How does a binder grip a patch of small, nonpolar side chains with acidic residues around its edge? That is the problem posed by this site on a bacterial winged helix DNA-binding domain-containing protein. Alanines give a partner little to hold, while glutamates are costly to bury without a polar partner.

The target sequence: MGTGAVVSHPRHRLDARIHTPVRFSLMAALAATGEAEFKVLRETLEVSESLLSQHVRVLDEAGYVHVRKGYVGKRPRTWLSLTRAGTDAFEEHCEALRVISTTPVGALNEPASEPQGPVPASCDSA

The starting design, a 65-residue minibinder: MNLSFKKIKRRGLRFLKNMTKKVSKKIIKFVARLIYKLFKKNGILEDEDDEDTIEFYKLFKKIMQ

Here is the predicted structure of the unmutated complex.
Amino acid sequence: MGTGAVVSHPRHRLDARIHTPVRFSLMAALAATGEAEFKVLRETLEVSESLLSQHVRVLDEAGYVHVRKGYVGKRPRTWLSLTRAGTDAFEEHCEALRVISTTPVGALNEPASEPQGPVPASCDSA
Amino acid sequence: MNLSFKKIKRRGLRFLKNMTKKVSKKIIKFVARLIYKLFKKNGILEDEDDEDTIEFYKLFKKIMQ
């Protein structure tokens, strides 16, 4: 059991801007590589350029990604990486997923703050 | 010489090992497949005799079992 200072159900710690297949994949890829070029991400995730741009915009507006633009020769190129806030948010999201997936249902409902004497099984008697 | 490939492989290995401790088996399998696909498409795993490439395939097989 953890520290005992649990306040709410861990699903409330999931971040809706991360919790989609494409955006979770995008953040996982950036966390794994440090930085990746937009076209490499598009090809890897098998999404259109416009769809990837839309997802990047959501993460950029959240402050989770850095967009670095530059040139290789005469060609404009775009690289993505996680900000500190994005890294922290992704780690917290993954921790919430771990807690949700490993916590028995009864343990979450047992009272950390509910005192009491002789109460029937408060969550579920089966 | 692909010094960036070596760095990316090592970072990916560290990331997968750490993430295995943080998420369920189903989620780590999904993420490992994603990283494998990324590395494969970009030629990062082409040197099959490289120690980091061998370690990656070993870890990947362990995750996927």

Every structure and binding verdict here is computed, not measured. The binder meets the target with its first two helices and the loop between them. Each variant modifies the current lead, the best design so far, and all substitutions are in the binder.

## Position 22

Q: What's the binding outcome of K22→L?

A: A predicted reduction. K22, late in helix 1, only grazes target E91, C94 and R98. With leucine there, the binder has no reliable modelled placement. Losing a positive charge near a glutamate may matter, but such faint contacts don't settle the cause.

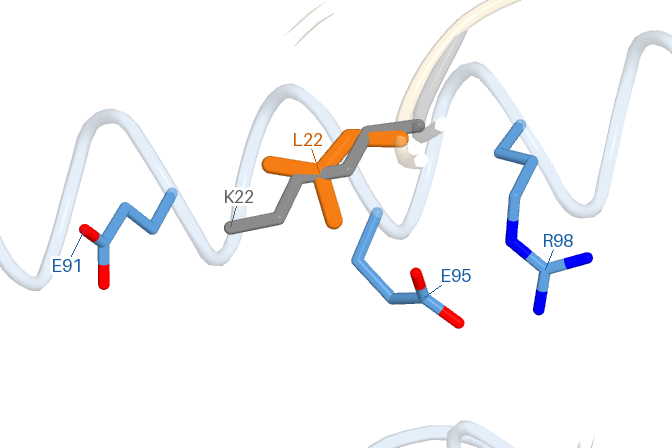
K22→L beside target E91, E95 and R98, with the old side chain gray, the new one orange and target residues blue. Throughout, dashed lines are the polar contacts of just the one model drawn; the description keeps to bonds found in a majority of the models.

## Positions 15 and 37

Q: If F15→M/K37→H were adopted, would it be worth keeping?

A: No, predicted binding declines sharply. F15 in helix 1 rests against target A28, A31, A32 and F90, while K37 in helix 2 forms a salt bridge with target E46. Methionine lacks the broad ring and histidine is mostly uncharged, so either could explain why no convincing complex emerges.

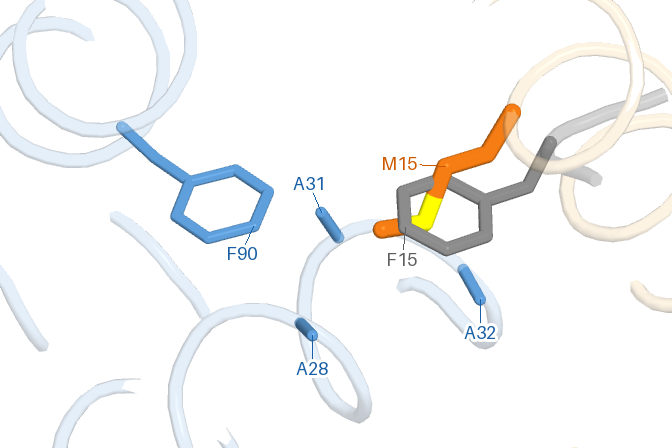
F15→M among target A28, A31, A32 and F90.

## Positions 11 and 41

Q: After R11→W/K41→V, how well does this binder bind?

A: Probably far less well, by prediction. R11 in helix 1 hydrogen-bonds to the backbone of target A31 and lies along A32, T33 and G34. K41 in helix 2 just brushes target E43 and T44. The variant's placement is uncertain. R11 has more to lose, but the two effects can't be separated.

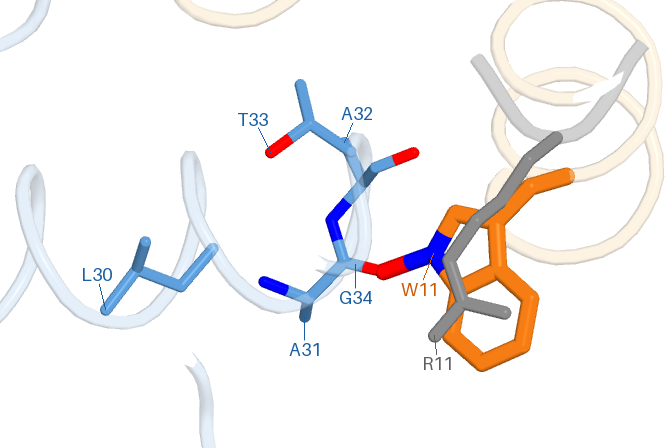
R11→W beside the target stretch from L30 to G34.

## Position 11

Q: Is R11→V a favourable change for binding the target?

A: No, it is predicted to be unfavourable, and the binder no longer docks convincingly. Valine's short side chain cannot donate a hydrogen bond to target A31, which suggests that arginine's reach and polar tip are useful here.

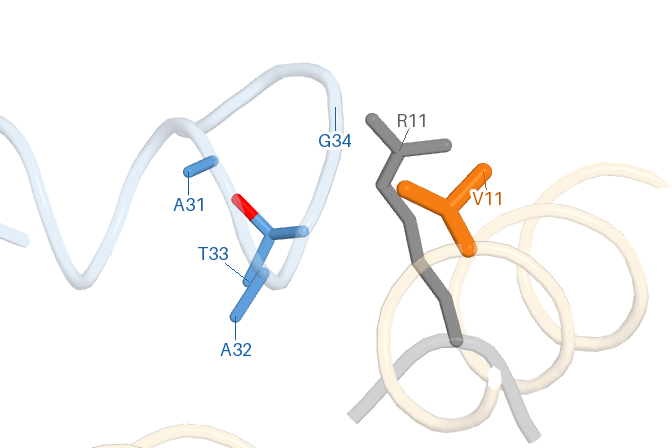
R11→V with target A31, A32, T33 and G34.

## Position 23

Q: What does V23→L do to binding?

A: It brings a large predicted improvement. This loop residue touches target C94 both before and after, but leucine reaches farther and may fit more snugly. Elsewhere, binder K37 gains a hydrogen bond to the backbone of target T44, hinting that the binder settles a little differently. This variant becomes the current lead.

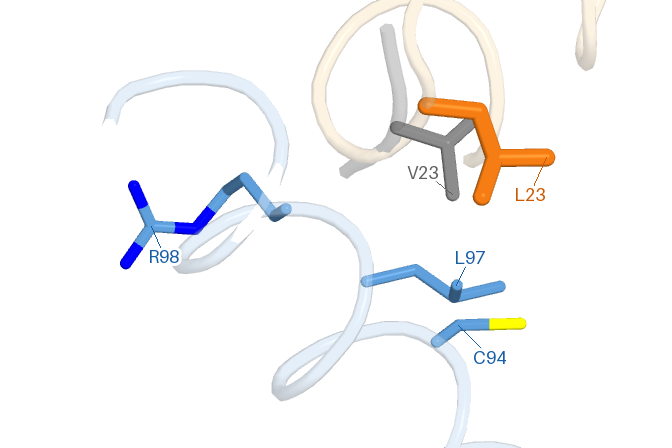
V23→L near target C94, L97 and R98.

## Positions 22 and 39

Q: Would K22→V/F39→T be worth keeping?

A: No, computed binding falls steeply, with no dependable bound arrangement. K22 skims target E91, C94 and R98, and F39 in helix 2 hardly reaches target T33, so the contacts explain little. Both replacements branch close to the backbone, which could destabilize their helices.

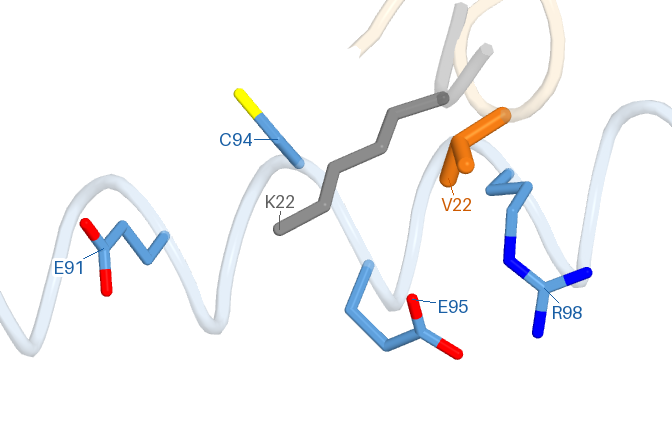
K22→V, overlaid on the earlier design's pose, near target E91, C94, E95 and R98.

## Position 10

Q: How well does the binder bind after R10→E?

A: It is expected to bind less well. Neither residue at this helix 1 position makes steady contact with the target, so direct interactions don't explain the loss. Reversing a charge might weaken longer-range attraction to the acidic site.

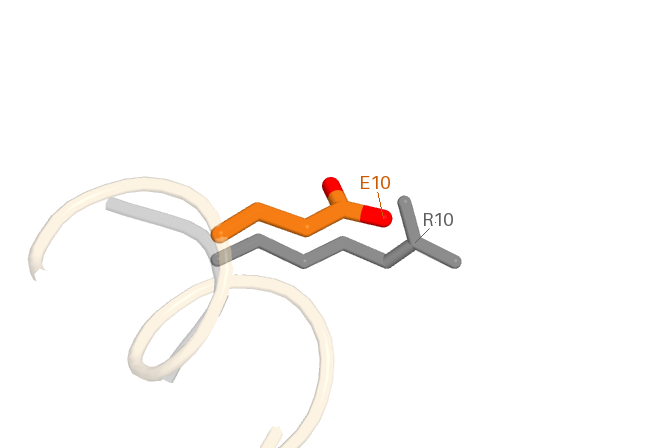
R10→E, with no target residue close enough to draw.

## Positions 15 and 19

Q: Does F15→V/M19→Y favour binding?

A: No, the prediction is strongly unfavourable. In the current lead, F15 covers target A28, A31, A32 and F90, and M19, a turn along helix 1, sits against target C94. The variant finds no trustworthy placement. Valine may be too small for its patch, tyrosine too bulky for its own, or both.

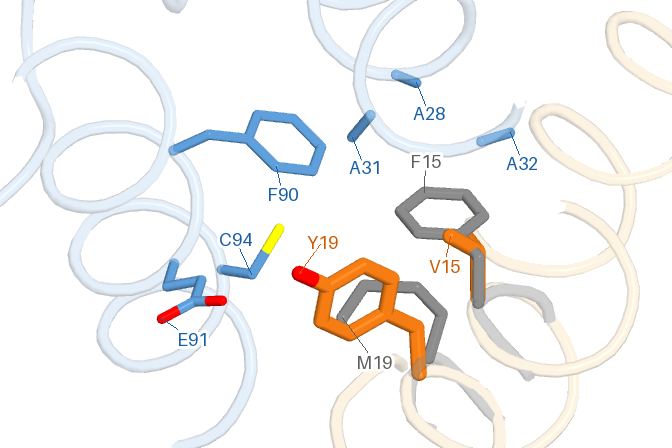
F15→V/M19→Y, overlaid on the earlier design's pose, with target A28, A31, A32, F90, E91 and C94.

## Positions 8 and 15

Q: What's the binding outcome of I8→R/F15→M?

A: A large predicted reduction, with the docking left unresolved. I8 in helix 1 leans on target T33, and arginine brings a charge to that contact. F15 again gives up its ring over the target's alanines and F90. That common thread is suggestive, although F15 has not been changed alone.

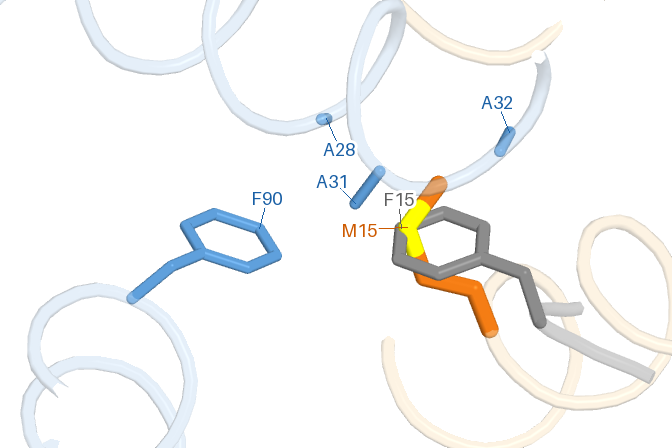
F15→M facing target A28, A31, A32 and F90.

## Positions 37 and 38

Q: If K37→F/L38→N were adopted, would it earn its place?

A: No, modelled binding drops heavily. K37 pairs with target E46 and hydrogen-bonds to the backbone of T44, neither of which a phenylalanine side chain can do. Its neighbour L38 nestles against target T33 and T44, where asparagine offers less nonpolar surface. No clear complex forms, plausibly because the polar and greasy roles are reversed.

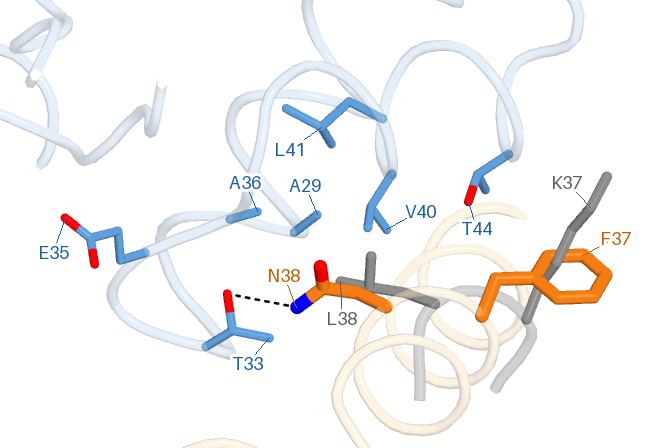
K37→F/L38→N near target residues including A29, T33, V40 and T44.

## Positions 18 and 42

Q: After N18→R/N42→M, how well does this binder bind?

A: Probably much better, according to the prediction. N18 in helix 1 has no stable target contact, whereas the longer, positive arginine forms a salt bridge with target E91. In helix 2, N42 rests on target V40, while methionine only skims T33, E35 and V40. The salt bridge is the more obvious explanation, but neither substitution is isolated. Both join L23 in the current lead.

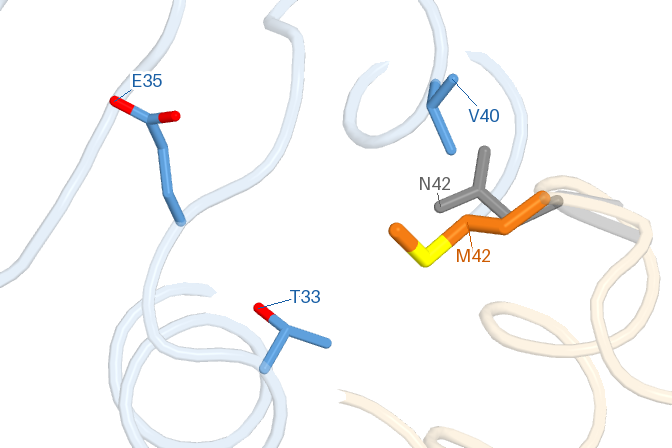
N42→M beside target T33, E35 and V40.

## Positions 15 and 35

Q: Is F15→R/I35→W a favourable change?

A: No, it is computed to be very unfavourable. R15 touches target A31 and hydrogen-bonds to its backbone, but loses the ring's contacts with A28, A32 and F90. W35 in helix 2 keeps isoleucine's contact with target A32 and adds a hydrogen bond to the backbone of A28.

Binder K26 also picks up target P120, while binder R11 loses its packing along target A32, T33 and G34. The new hydrogen bonds apparently can't repay the loss of close fit.

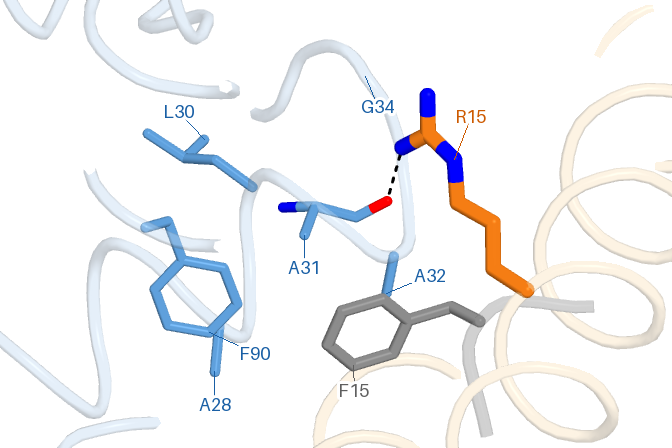
F15→R with target residues including A28, A31, A32 and F90.

## Positions 12 and 18

Q: What does G12→R/R18→K mean for binding?

A: A large predicted reduction, and no credible docked structure. G12 in helix 1 comes close enough to target A32 for a hydrogen bond between backbones, probably leaving little room for arginine. K18 keeps the positive charge but may reach target E91 less well than R18 does. Either could contribute.

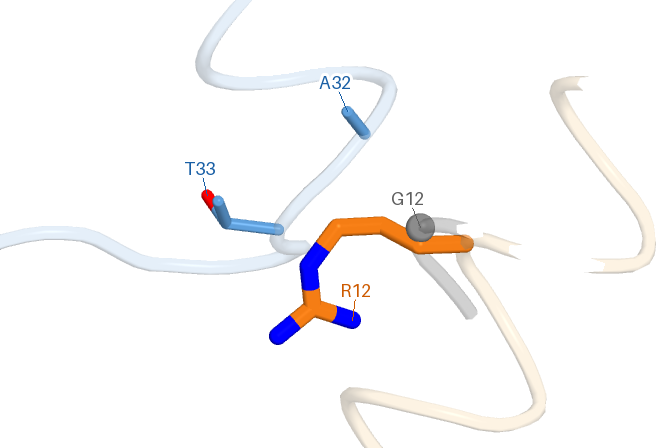
G12→R next to target A32 and T33.

## Position 22 again

Q: Would K22→L be worth keeping in the current lead?

A: Not especially; predicted binding barely changes. K22 now forms a salt bridge with target E91, which leucine trades for packing against target C94 and E95. The same substitution hurts the starting design, so context matters, perhaps because binder R18 now also pairs with that glutamate. The current lead keeps K22.

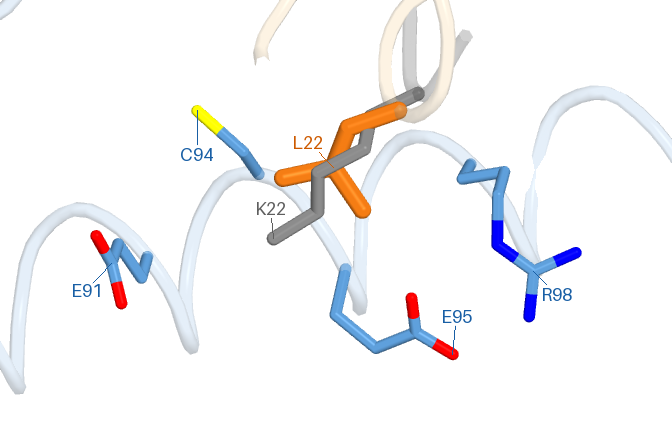
K22→L with target E91, C94, E95 and R98.

## Positions 8 and 21

Q: How does binding fare after I8→L/K21→G?

A: It is predicted to weaken. Position 8 still sits against target T33, and position 21 still only grazes target R98, so the contacts offer no explanation. Glycine's flexibility may make helix 1 less stable.

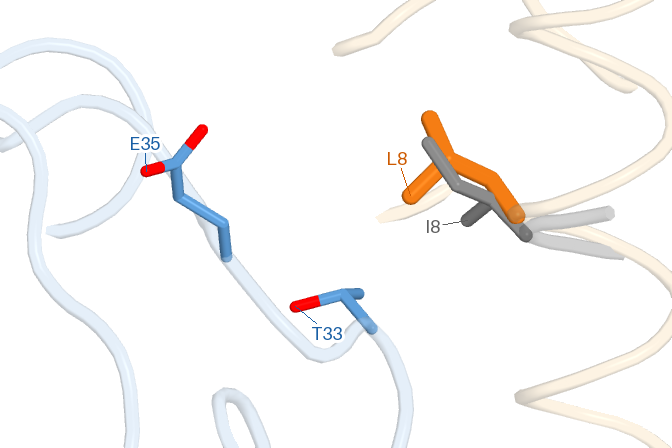
I8→L near target T33 and E35.

## Positions 11 and 37

Q: Does R11→S/K37→Y favour binding?

A: No, the modelled effect is strongly unfavourable. S11 hydrogen-bonds to the backbone of target A32, but gives up arginine's bond to A31 and its packing from A32 to G34. Y37 merely brushes target T44, losing lysine's hydrogen bond there and its salt bridge to E46. A new contact between binder M42 and target A36 seems scant compensation.

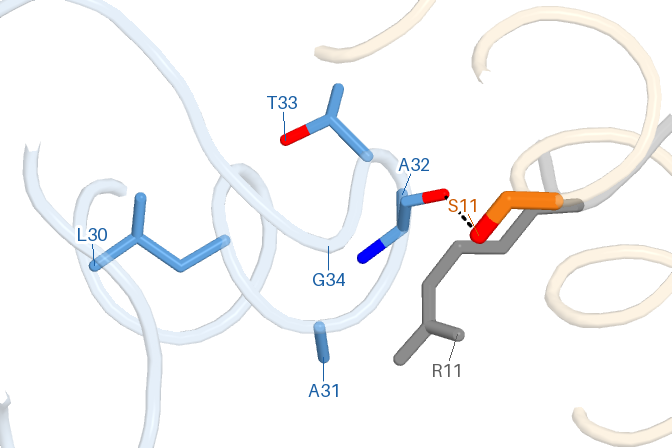
R11→S alongside target L30 through G34.

## Positions 15 and 23

Q: What's the binding outcome of F15→Y/L23→Y?

A: A large predicted reduction. Y15 keeps target A31 and A32 but loses A28 and F90, while Y23 keeps target C94 and adds R98. Binder I27 moves from target F24 to L97, and binder V31 and L34 gain target A28 and A29, respectively. Binder R18 and K22 both lose their salt bridges to target E91. The larger, more polar tyrosines appear to shift the whole interface.

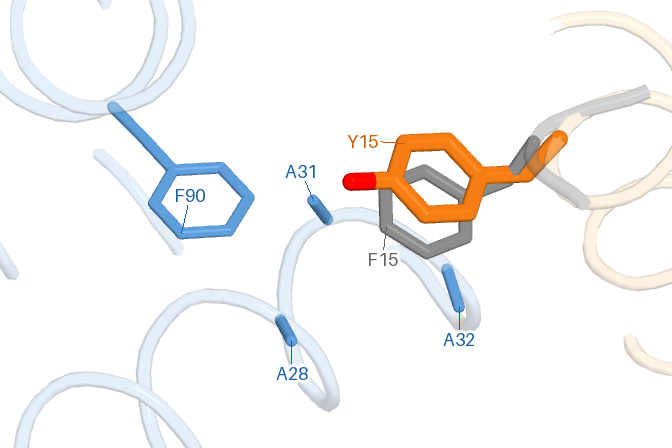
F15→Y among target A28, A31, A32 and F90.

## What this target wants

The best design overall carries N18→R/V23→L/N42→M. It is predicted to bind far better than the start, and its interface is modelled with confidence.

Its sequence: MNLSFKKIKRRGLRFLKRMTKKLSKKIIKFVARLIYKLFKKMGILEDEDDEDTIEFYKLFKKIMQ

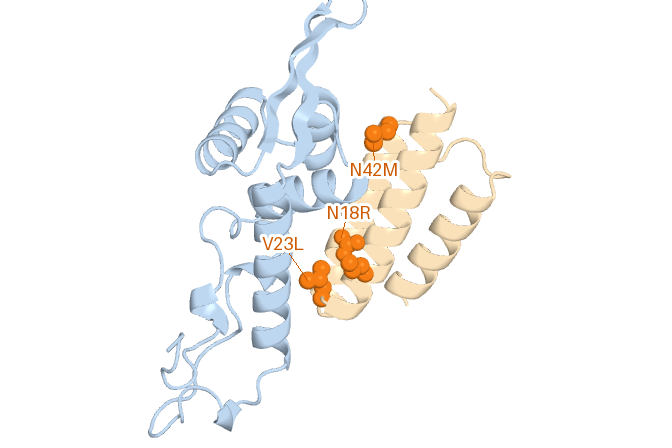
The final complex, with the target pale blue, the binder pale orange and side chains that differ from the start as orange spheres.

The predictions favour a close, nonpolar fit at the centre. Binder F15 spans the target's alanines and F90, and every variant replacing it fares far worse, though always alongside another substitution. Leucine is preferred over valine at binder position 23, joining M19 against target C94. Binder I27, V31, L34, I35 and L38 extend the greasy face along helix 2, although the first three go untested.

Where the target's backbone is accessible, the predictions favour a long hydrogen-bond donor, binder R11, and probably a tiny residue, G12. Around the edge they favour positive side chains, with binder R18 and K22 facing target E91 and binder K37 facing target E46. Of these, K22 can give way to leucine in the final design at little predicted cost.

They argue against crowding the alanine patch, trading its nonpolar cover for polar groups, shortening R11, removing K37's charge or making position 10 acidic. More tentatively, they discourage adding residues that weaken the helices, even at positions that hardly meet the target.